# An antibody Fv against a bacterial glutathione S-transferase-like protein

How does an antibody hold a surface that is charged in one spot and greasy in the next? That was the problem posed by this site on a bacterial glutathione S-transferase-like protein, where a helix mixed arginines with a tryptophan and small residues, beside a short strand. Every structure here was computed, and every change in binding is a model's prediction, with nothing measured.

The target sequence was: MSKQRLYHLCARDAWRAAASQGRYEGSALDRSDGFIHCSTLEQVEATANRFFAGRTDLVLLTINPARIDGDLRWEAAASRDGELFPHVYGVLPLEAVLSAETWQPDRDGLFRLSVTDDTPL

The starting Fv was: VH: EVKLEESGGGLVQPGGSMKLSCVASGFDSRYYLMNWVRQSPEKGLEWVAEIVRTGRSAVTYYAESVKGRFTISSDKSKRSVYLQMNNLRAEDTGIYFCSLLIKNHTYWGQGTLVTVSS VL: QAVVTQESALTTSPGETVTLTCRSSTGAITDDNYINWVQEKPDHLFTGLIGGKDKRTPGVPARFSGSLIGDKAALTITGAQTDDEAIYFCALFHDDDLVFGGGTKLTVL

Computed backbone of the complex, before any changes:
């Protein structure tokens, strides 16, 4: 569990803005819900295809949960058949973000993880 | 304290290639934005390309006028950002600046002149 | 394609307050545009002034301040000095682009 990484999907321009300011408060949906939606590695592909299908502007953030200085909770999502998802309450510390990589769908419009680069923690 | 120094400009013929460098120092951050911006009498300041560094990864952006011809890249170990320019045109002539945006602070280098002429 | 418009020229006097503005063709400027201000002095000497709408870069005098006023971004110089004579550019993010204005030449007489 100490090596588990979390993942967050955001628009390319939202990450650009966060990096320029040194502050990320989440997407409009995250702010409306009151927490930043994150995924495990096992969850992120399904999340991308379910909620972000066809998007060509996605950035995949890889997050070290040990560097989150806020409240990390594992909560059930009603739309996901009760599966527990990691939620970050408050502001995501940018020092917790290990990488931010463009993620494009395949020619059939699906997001697939091919090879993940194991960024050191 | 933050210092940016561009180099690599000069005279080049249309269709030629050139690589600009920007050496950056005086800051320590896992994330930042570096931009190439050019100035010409005809167009004033014109954004060219941007690299958003996050740890080992980067996201790049390009102005439409340079897409497919220019490539922005970086070498973290050398504290350097590069602009590879291919298929140069007369309208690419200008003074090229690197500009750093980090934690709402903005810094500029001294510029390097690129002249594209036959 | 966003076009950013600034006054072409303004004149002020030492000690006066002057406000330079920046307008976007795509609509009102907001916090999402992340306005930047930069000063150009002779021989293409650029100095970053303001990032993130209103954050002064270290070393920038406190007489420079940034804000949003109505649909525009503004750079205010409170108590202008003769060495503030320069060209001032604003820049904003729109979609994938960083877009610069045409610059305002400020004369201090």
């Amino acid at each position: 569990m100490s090596k588990q990484r979390l993942y967050h999907l955001c628009a390319r321009d939202a990450w650009r803005a966060a990096a320029s300011q040194g502050r990320y408060e989440g997407s409009a949906l995250d702010r409306s819900d009151g927490f930043i939606h994150c995924s495990t590695l096992e969850q992120v592909e399904a999340t991308a295809n379910r909620f972000f299908a066809g998007r060509t502007d996605l950035v995949l953030l890889t997050i070290n949960p040990a560097r989150i200085d806020g409240d990390l909770r594992w909560e059930a999502a009603a739309s996901r058949d009760g599966e527990l998802f990691p939620h970050v309450y408050g502001v995501l510390p940018l020092e917790a973000v290990l990488s931010a990589e463009t993620w494009q769908p395949d020619r059939d419009g699906l997001f697939r993880l091919s090879v993940t680069d194991d960024t050191p923690l | 304290e933050v210092k940016l120094e561009e180099s690599g400009g000069g005279l080049v013929q249309p269709g030629g290639s050139m690589k600009l460098s920007c050496v950056a120092s005086g800051f320590d951050s896992r994330y930042y934005l570096m931009n190439w911006v050019r100035q010409s009498p005809e167009k004033g300041l014109e954004w060219v390309a941007e690299i958003v560094r996050t740890g080992r990864s980067a996201v790049t952006y390009y102005a439409e006028s340079v897409k497919g011809r220019f490539t922005i890249s970086s070498d973290k170990s050398k504290r350097s950002v590069y602009l590879q320019m291919n298929n140069l045109r007369a309208e690419d002539t200008g003074i090229y600046f690197c500009s750093l945006l980090i934690k709402n602070h903005t810094y500029w280098g001294q510029g390097t002149l690129v002249t594209v002429s036959s | 394609q966003a076009v950013v418009t600034q006054e072409s020229a303004l004149t002020t006097s030492p000690g006066e307050t002057v406000t330079l503005t920046c307008r976007s063709s795509t609509g009102a400027i907001t916090d999402d545009n992340y306005i930047n201000w930069v000063q150009e002095k002779p021989d293409h000497l650029f100095t970053g002034l303001i990032g993130g709408k209103d954050k002064r870069t270290p070393g920038v005098p406190a007489r420079f301040s940034g804000s949003l006023i109505g649909d525009k971004a503004a750079l205010t110089i409170t108590g202008a000095q003769t060495d503030d004579e320069a060209i001032y550019f604003c820049a904003l993010f729109h979609d994938d682009d960083l877009v610069f204005g045409g610059g305002t030449k400020l004369t201090v007489l």

We will number residues sequentially along each chain, without an antibody numbering scheme. In the starting model, target Arg16 formed a salt bridge with heavy Glu50, and target Arg12 formed one with light Asp96. Heavy CDR-H3 met the helix at target Ser20 and Gln21, while CDR-H2 reached the strand. Each step made one substitution in the baseline, meaning the best design so far.

## CDR-H2 and the target strand

We begin with heavy V59P, which replaced a valine resting against target Arg12. When it was applied, binding was predicted to weaken sharply. The model could not place the complex reliably, so there were no new contacts to read. Proline lacks a backbone NH and restricts the chain, which may have distorted this part of CDR-H2.

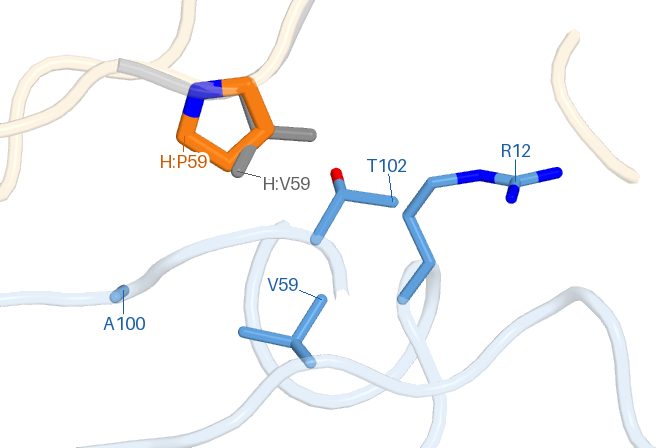
Heavy V59P laid onto the earlier design's pose near target Arg12, Val59, Ala100 and Thr102, with the old side chain gray, the new one orange and target residues blue. Dashes in these pictures mark polar contacts in a single prediction; the text follows the consensus of the predictions, so the two can differ.

Heavy S57F replaced a serine that touched target Ser99 and hydrogen-bonded to the backbone of Ala100. For this variant, the modelled interface bound far worse, and no dependable pose emerged. Phenylalanine has no hydroxyl to offer, and its ring was probably too bulky so near the strand.

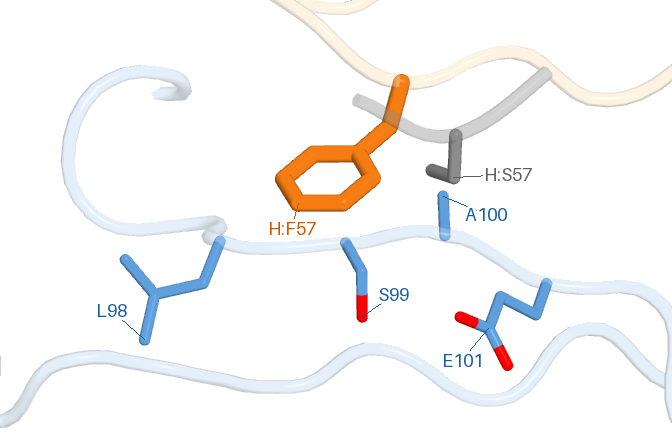
Heavy S57F beside target Leu98, Ser99, Ala100 and Glu101.

## The CDR3 loops

Light D97F changed a CDR-L3 aspartate that only grazed target Arg16. Following this substitution, the complex was predicted to be far less stable, and its arrangement was uncertain. So faint a contact hardly explains that result. Perhaps the aspartate shaped the loop, or its negative charge suited the nearby arginine.

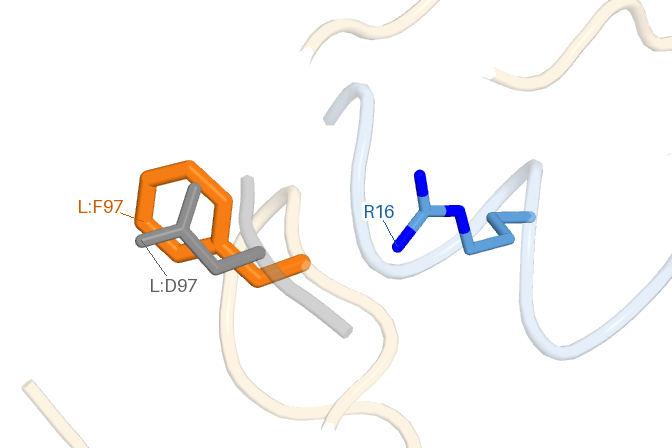
Light D97F beside target Arg16.

Heavy K103R exchanged a CDR-H3 lysine whose backbone hydrogen-bonded to the backbone of target Ser20. What happened to predicted binding was that it stayed put. Arginine kept both the bond and the positive charge, so the two residues seemed to do the same job. The starting design remained the baseline.

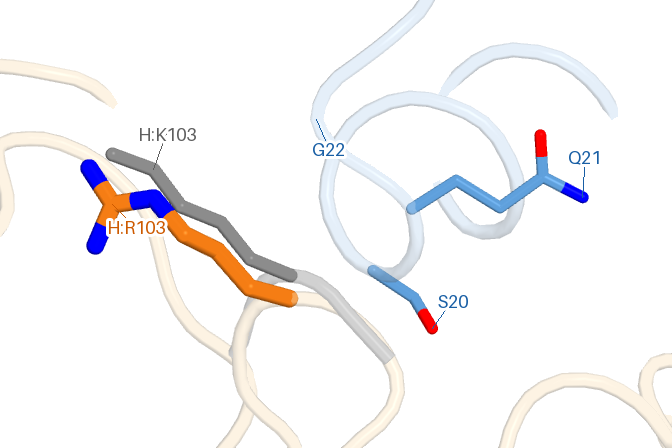
Heavy K103R near target Ser20, Gln21 and Gly22.

## The helix face around Trp15

Heavy V52I lengthened a CDR-H2 valine that lay in light contact with target Trp15, Arg16 and Ala19. The variant looked like a far better binder than the baseline in the model, and it was carried forward. Isoleucine fitted snugly against those same residues, suggesting that its extra carbon filled a gap.

Its neighbours adjusted too. Heavy Ser57 reached target Glu101, heavy Val59 traded target Arg12 for the target's own Val59, and the heavy Thr60 backbone hydrogen-bonded to Arg12. Heavy Thr54 lost its hydrogen bond to target Trp15 and its contact with Ala100.

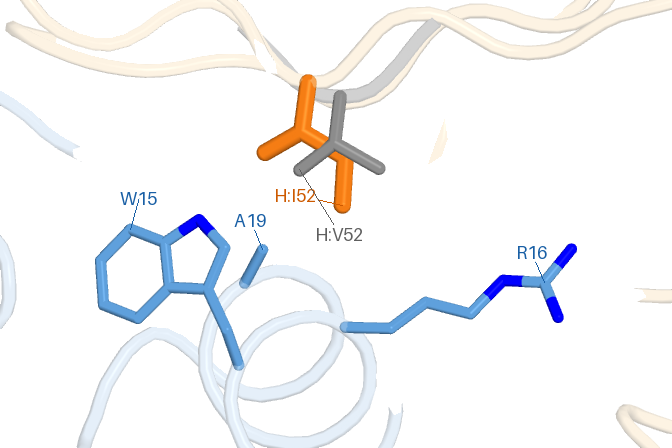
Heavy V52I beside target Trp15, Arg16 and Ala19.

## Around Ser20 and Gln21

Heavy N104R replaced an asparagine that leaned on target Gln21 and shared a backbone hydrogen bond with Ser20. The short version: likely much worse binding, by prediction. Arginine still touched Gln21, but the backbone bond was gone, and heavy Tyr31 left target Ala19 and Gly22. The long side chain may have shifted how the Fv sat on the helix.

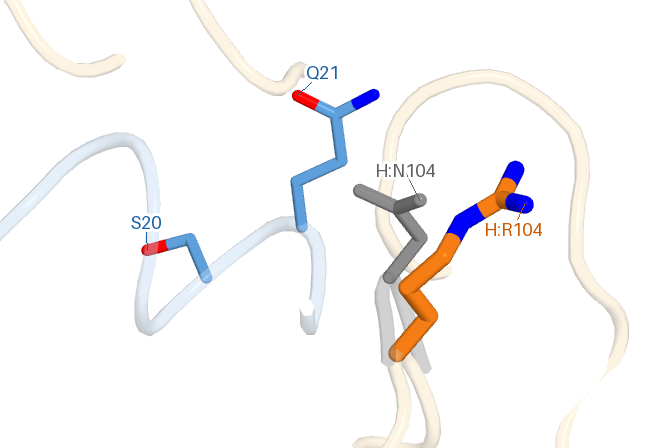
Heavy N104R beside target Ser20 and Gln21.

Light Y34R replaced a CDR-L1 tyrosine that covered target Ala17 and Gln21 and hydrogen-bonded to the latter. With it applied, the association was expected to persist essentially unchanged. Arginine covered the same residues without the hydrogen bond, while the backbones of light Asp95 and Asp97 lost their bonds to target Arg16. Its long stem may have stood in for the ring. We kept the tyrosine.

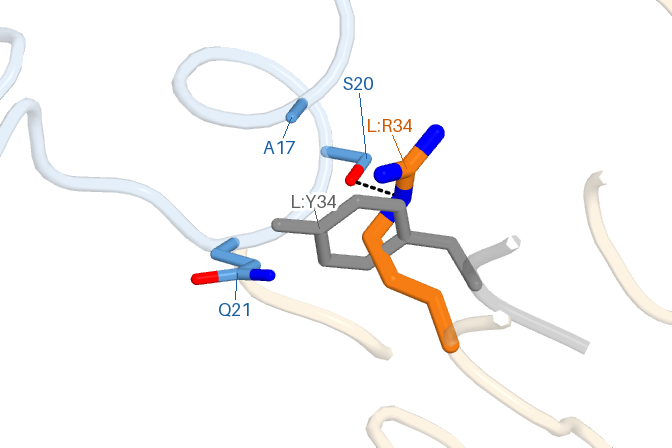
Light Y34R near target Ala17, Ser20 and Gln21.

Heavy N104H returned to the asparagine that met target Ser20 and Gln21. For this variant, the computed interface bound worse. Histidine touched Gln21 and hydrogen-bonded to its backbone, but gave up the Ser20 bond. Heavy Tyr31 again left target Ala19 and Gly22, and heavy Lys103 lost a salt bridge that this baseline made with target Glu95. Both larger replacements thus seemed to disturb a fit that the compact asparagine allowed.

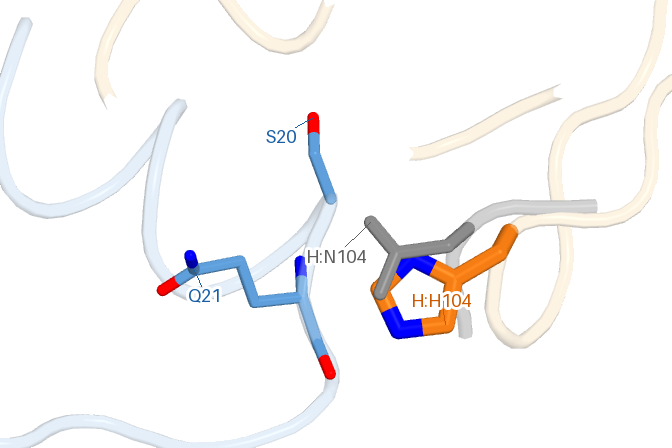
Heavy N104H beside target Ser20 and Gln21.

## Between Trp15 and Val97

Heavy T54V swapped a hydroxyl for a methyl group on a residue touching target Trp15, Val97 and Ser99. Following the swap, the complex was predicted to be more stable, and this became the baseline, with Ile52 retained. Valine contacted Trp15 and Val97, while heavy Val59 gained target Ala100 and Glu101, and heavy Tyr31 lost target Ala19. The threonine had already lost its hydrogen bond to Trp15, so a nonpolar group of the same shape probably suited these greasy neighbours better.

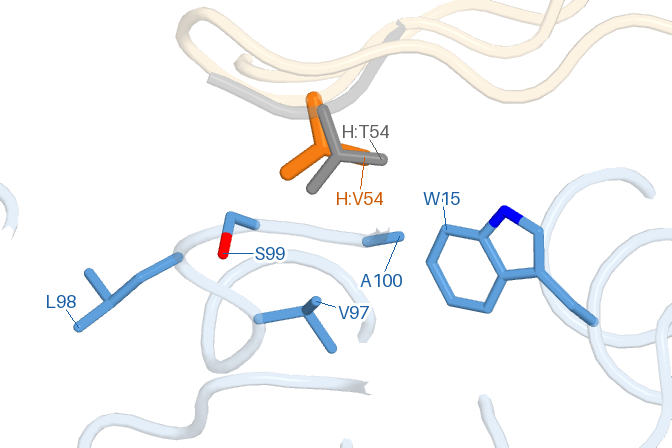
Heavy T54V near target Trp15, Val97, Leu98, Ser99 and Ala100.

## Isoleucines in CDR-L1 and CDR-H3

Light I29V shortened a residue that had no lasting contact with the target. Predicted binding stayed where it was, and the valine made no steady contact either. Elsewhere, the backbone bond between heavy Lys103 and target Ser20 disappeared, a hint that this bond alone was not decisive.

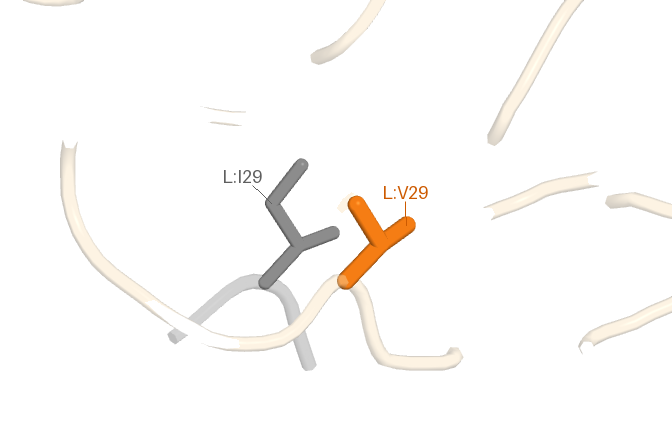
Light I29V, with no target residue close enough to be drawn.

Heavy I102V trimmed a residue that just brushed target Ser20. In the model, it looked like neither a better nor a worse binder than the baseline. Valine brushed Ser20 in the same way, so the missing carbon had presumably contributed little. Neither valine was adopted.

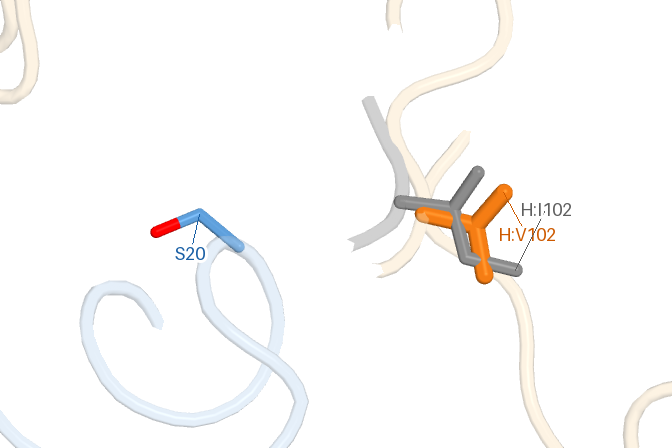
Heavy I102V beside target Ser20.

## CDR-H1 near Leu94

Heavy Y31S removed an aromatic ring that lay against target Gly22 and Leu94. The prediction in brief: likely far worse binding. Serine scarcely reached Leu94, and light Phe93 lost contact with target Ser20. A small polar side chain probably left this nonpolar patch uncovered.

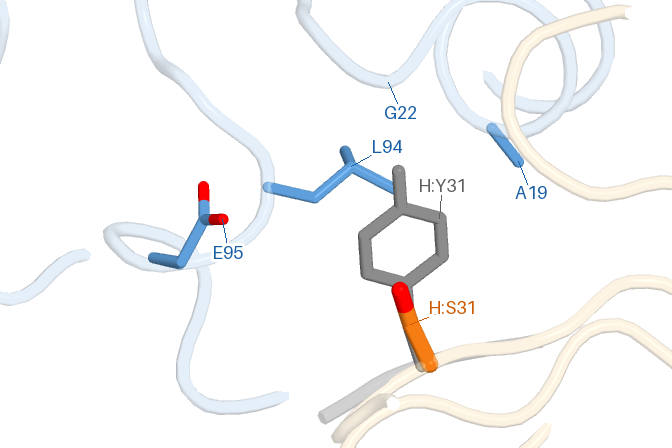
Heavy Y31S near target Ala19, Gly22, Leu94 and Glu95.

Heavy Y31L put leucine in place of the same ring over target Gly22 and Leu94. When it was applied, the grip on the target was predicted to weaken, though less than with serine. Leucine kept Leu94 and reached target Trp15 and Ala19, but missed Gly22. Despite some gains elsewhere, heavy Val54 lost Trp15, and heavy Lys103 lost its bonds to target Ser20 and Glu95. Nonpolar bulk seemed to replace only part of what the flat ring supplied.

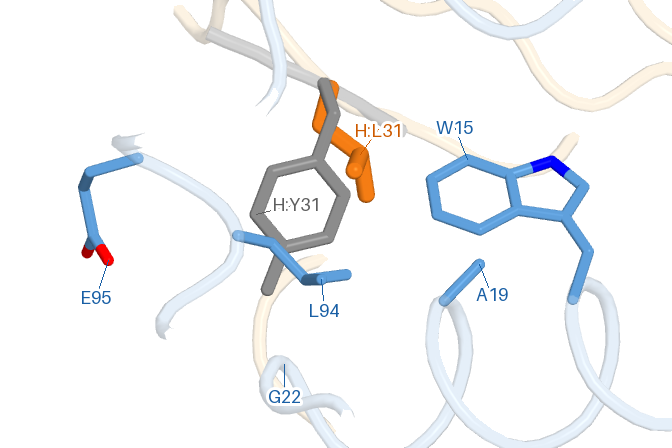
Heavy Y31L near target Trp15, Ala19, Gly22, Leu94 and Glu95.

## Charges near Asp13 and Glu95

Light D95N neutralized an aspartate sitting close to another negative charge, target Asp13. For this variant, the modelled interface bound no differently, and the baseline stood. Asparagine made only glancing contact with target Asp13 and Arg16. Any repulsion may have been mild, or offset by the nearby arginines.

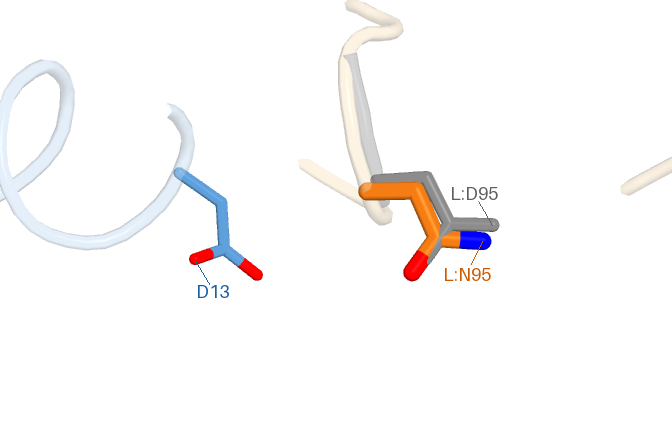
Light D95N beside target Asp13.

Heavy K103L replaced the lysine that paired with target Glu95 and bonded through its backbone to Ser20. Following this change, the complex was computed to be less stable. Leucine made neither interaction and only skimmed target Gly22, while heavy Asn104 lost its own backbone bond to Ser20. Since arginine had been tolerated in the starting design, a long, positive side chain probably helped hold this loop in place.

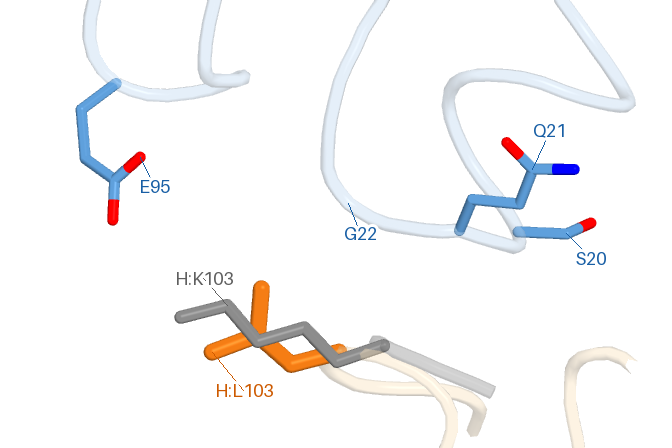
Heavy K103L near target Ser20, Gln21, Gly22 and Glu95.

## CDR-H2 against Trp15

Heavy I52Y introduced a ring where isoleucine nestled against target Trp15, Arg16 and Ala19. Predicted binding went down steeply, and the model found no trustworthy pose. Taken with the valine and isoleucine results, this suggested a space with room for one more carbon, but too tight for tyrosine.

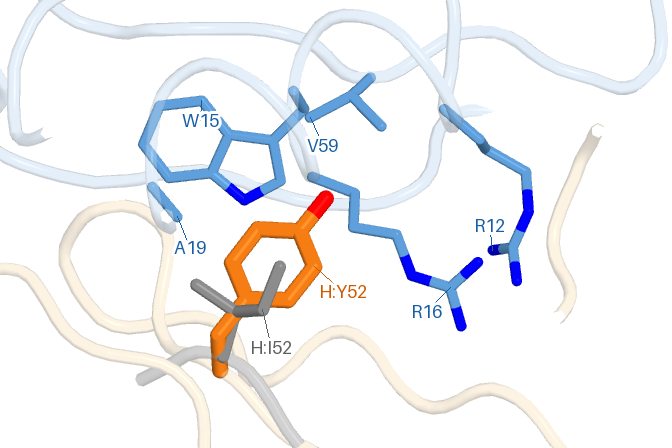
Heavy I52Y laid onto the earlier design's pose near target Arg12, Trp15, Arg16, Ala19 and Val59.

Heavy V54Y enlarged the valine touching target Trp15 and Val97. The variant looked like a far worse binder than the baseline in the prediction, with a placement too uncertain to show its contacts. Threonine and valine had both fitted here, so size was the likely obstacle.

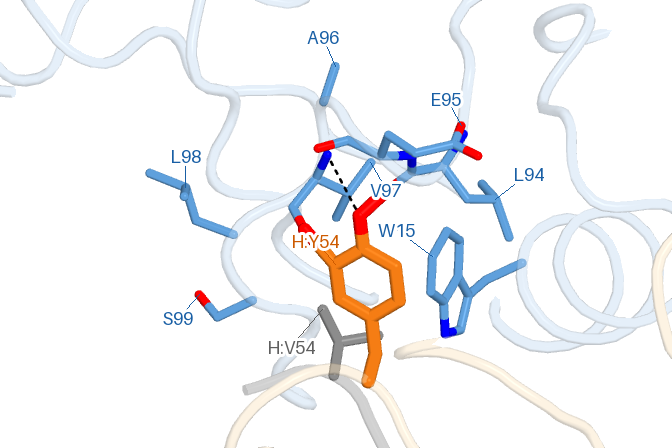
Heavy V54Y near target Trp15, Leu94, Glu95, Ala96, Val97, Leu98 and Ser99.

## What this target wants from a binder

The best design carried heavy V52I and T54V. It was predicted to bind far better than the start, with a confidently modelled interface.

Its sequence was: VH: EVKLEESGGGLVQPGGSMKLSCVASGFDSRYYLMNWVRQSPEKGLEWVAEIIRVGRSAVTYYAESVKGRFTISSDKSKRSVYLQMNNLRAEDTGIYFCSLLIKNHTYWGQGTLVTVSS VL: QAVVTQESALTTSPGETVTLTCRSSTGAITDDNYINWVQEKPDHLFTGLIGGKDKRTPGVPARFSGSLIGDKAALTITGAQTDDEAIYFCALFHDDDLVFGGGTKLTVL

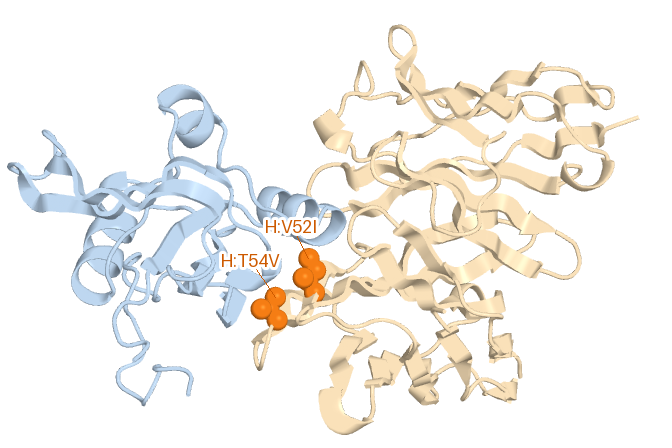
The whole final complex, with the target pale blue, the binder pale orange and the side chains that differ from the start as orange spheres.

The predictions favor closely fitting, branched nonpolar residues around target Trp15: isoleucine at heavy 52 and valine at heavy 54. They also favor tyrosine at heavy 31 over target Gly22 and Leu94, serine at heavy 57 against the strand, a positive side chain at heavy 103 near target Glu95, and a compact asparagine at heavy 104. The salt bridges from heavy Glu50 to target Arg16 and from light Asp96 to target Arg12 appeared in both the starting and final models, though neither was tested by substitution.

Light 29, 34 and 95 and heavy 102 each tolerated the one change tried, without predicted gain. The predictions argue against aromatic rings at heavy 52, 54 and 57 or light 97, and against proline at heavy 59. They likewise disfavor shrinking heavy 31, making heavy 103 nonpolar or enlarging heavy 104. Above all, they favor small adjustments that complete the nonpolar fit while leaving the surrounding loops seated.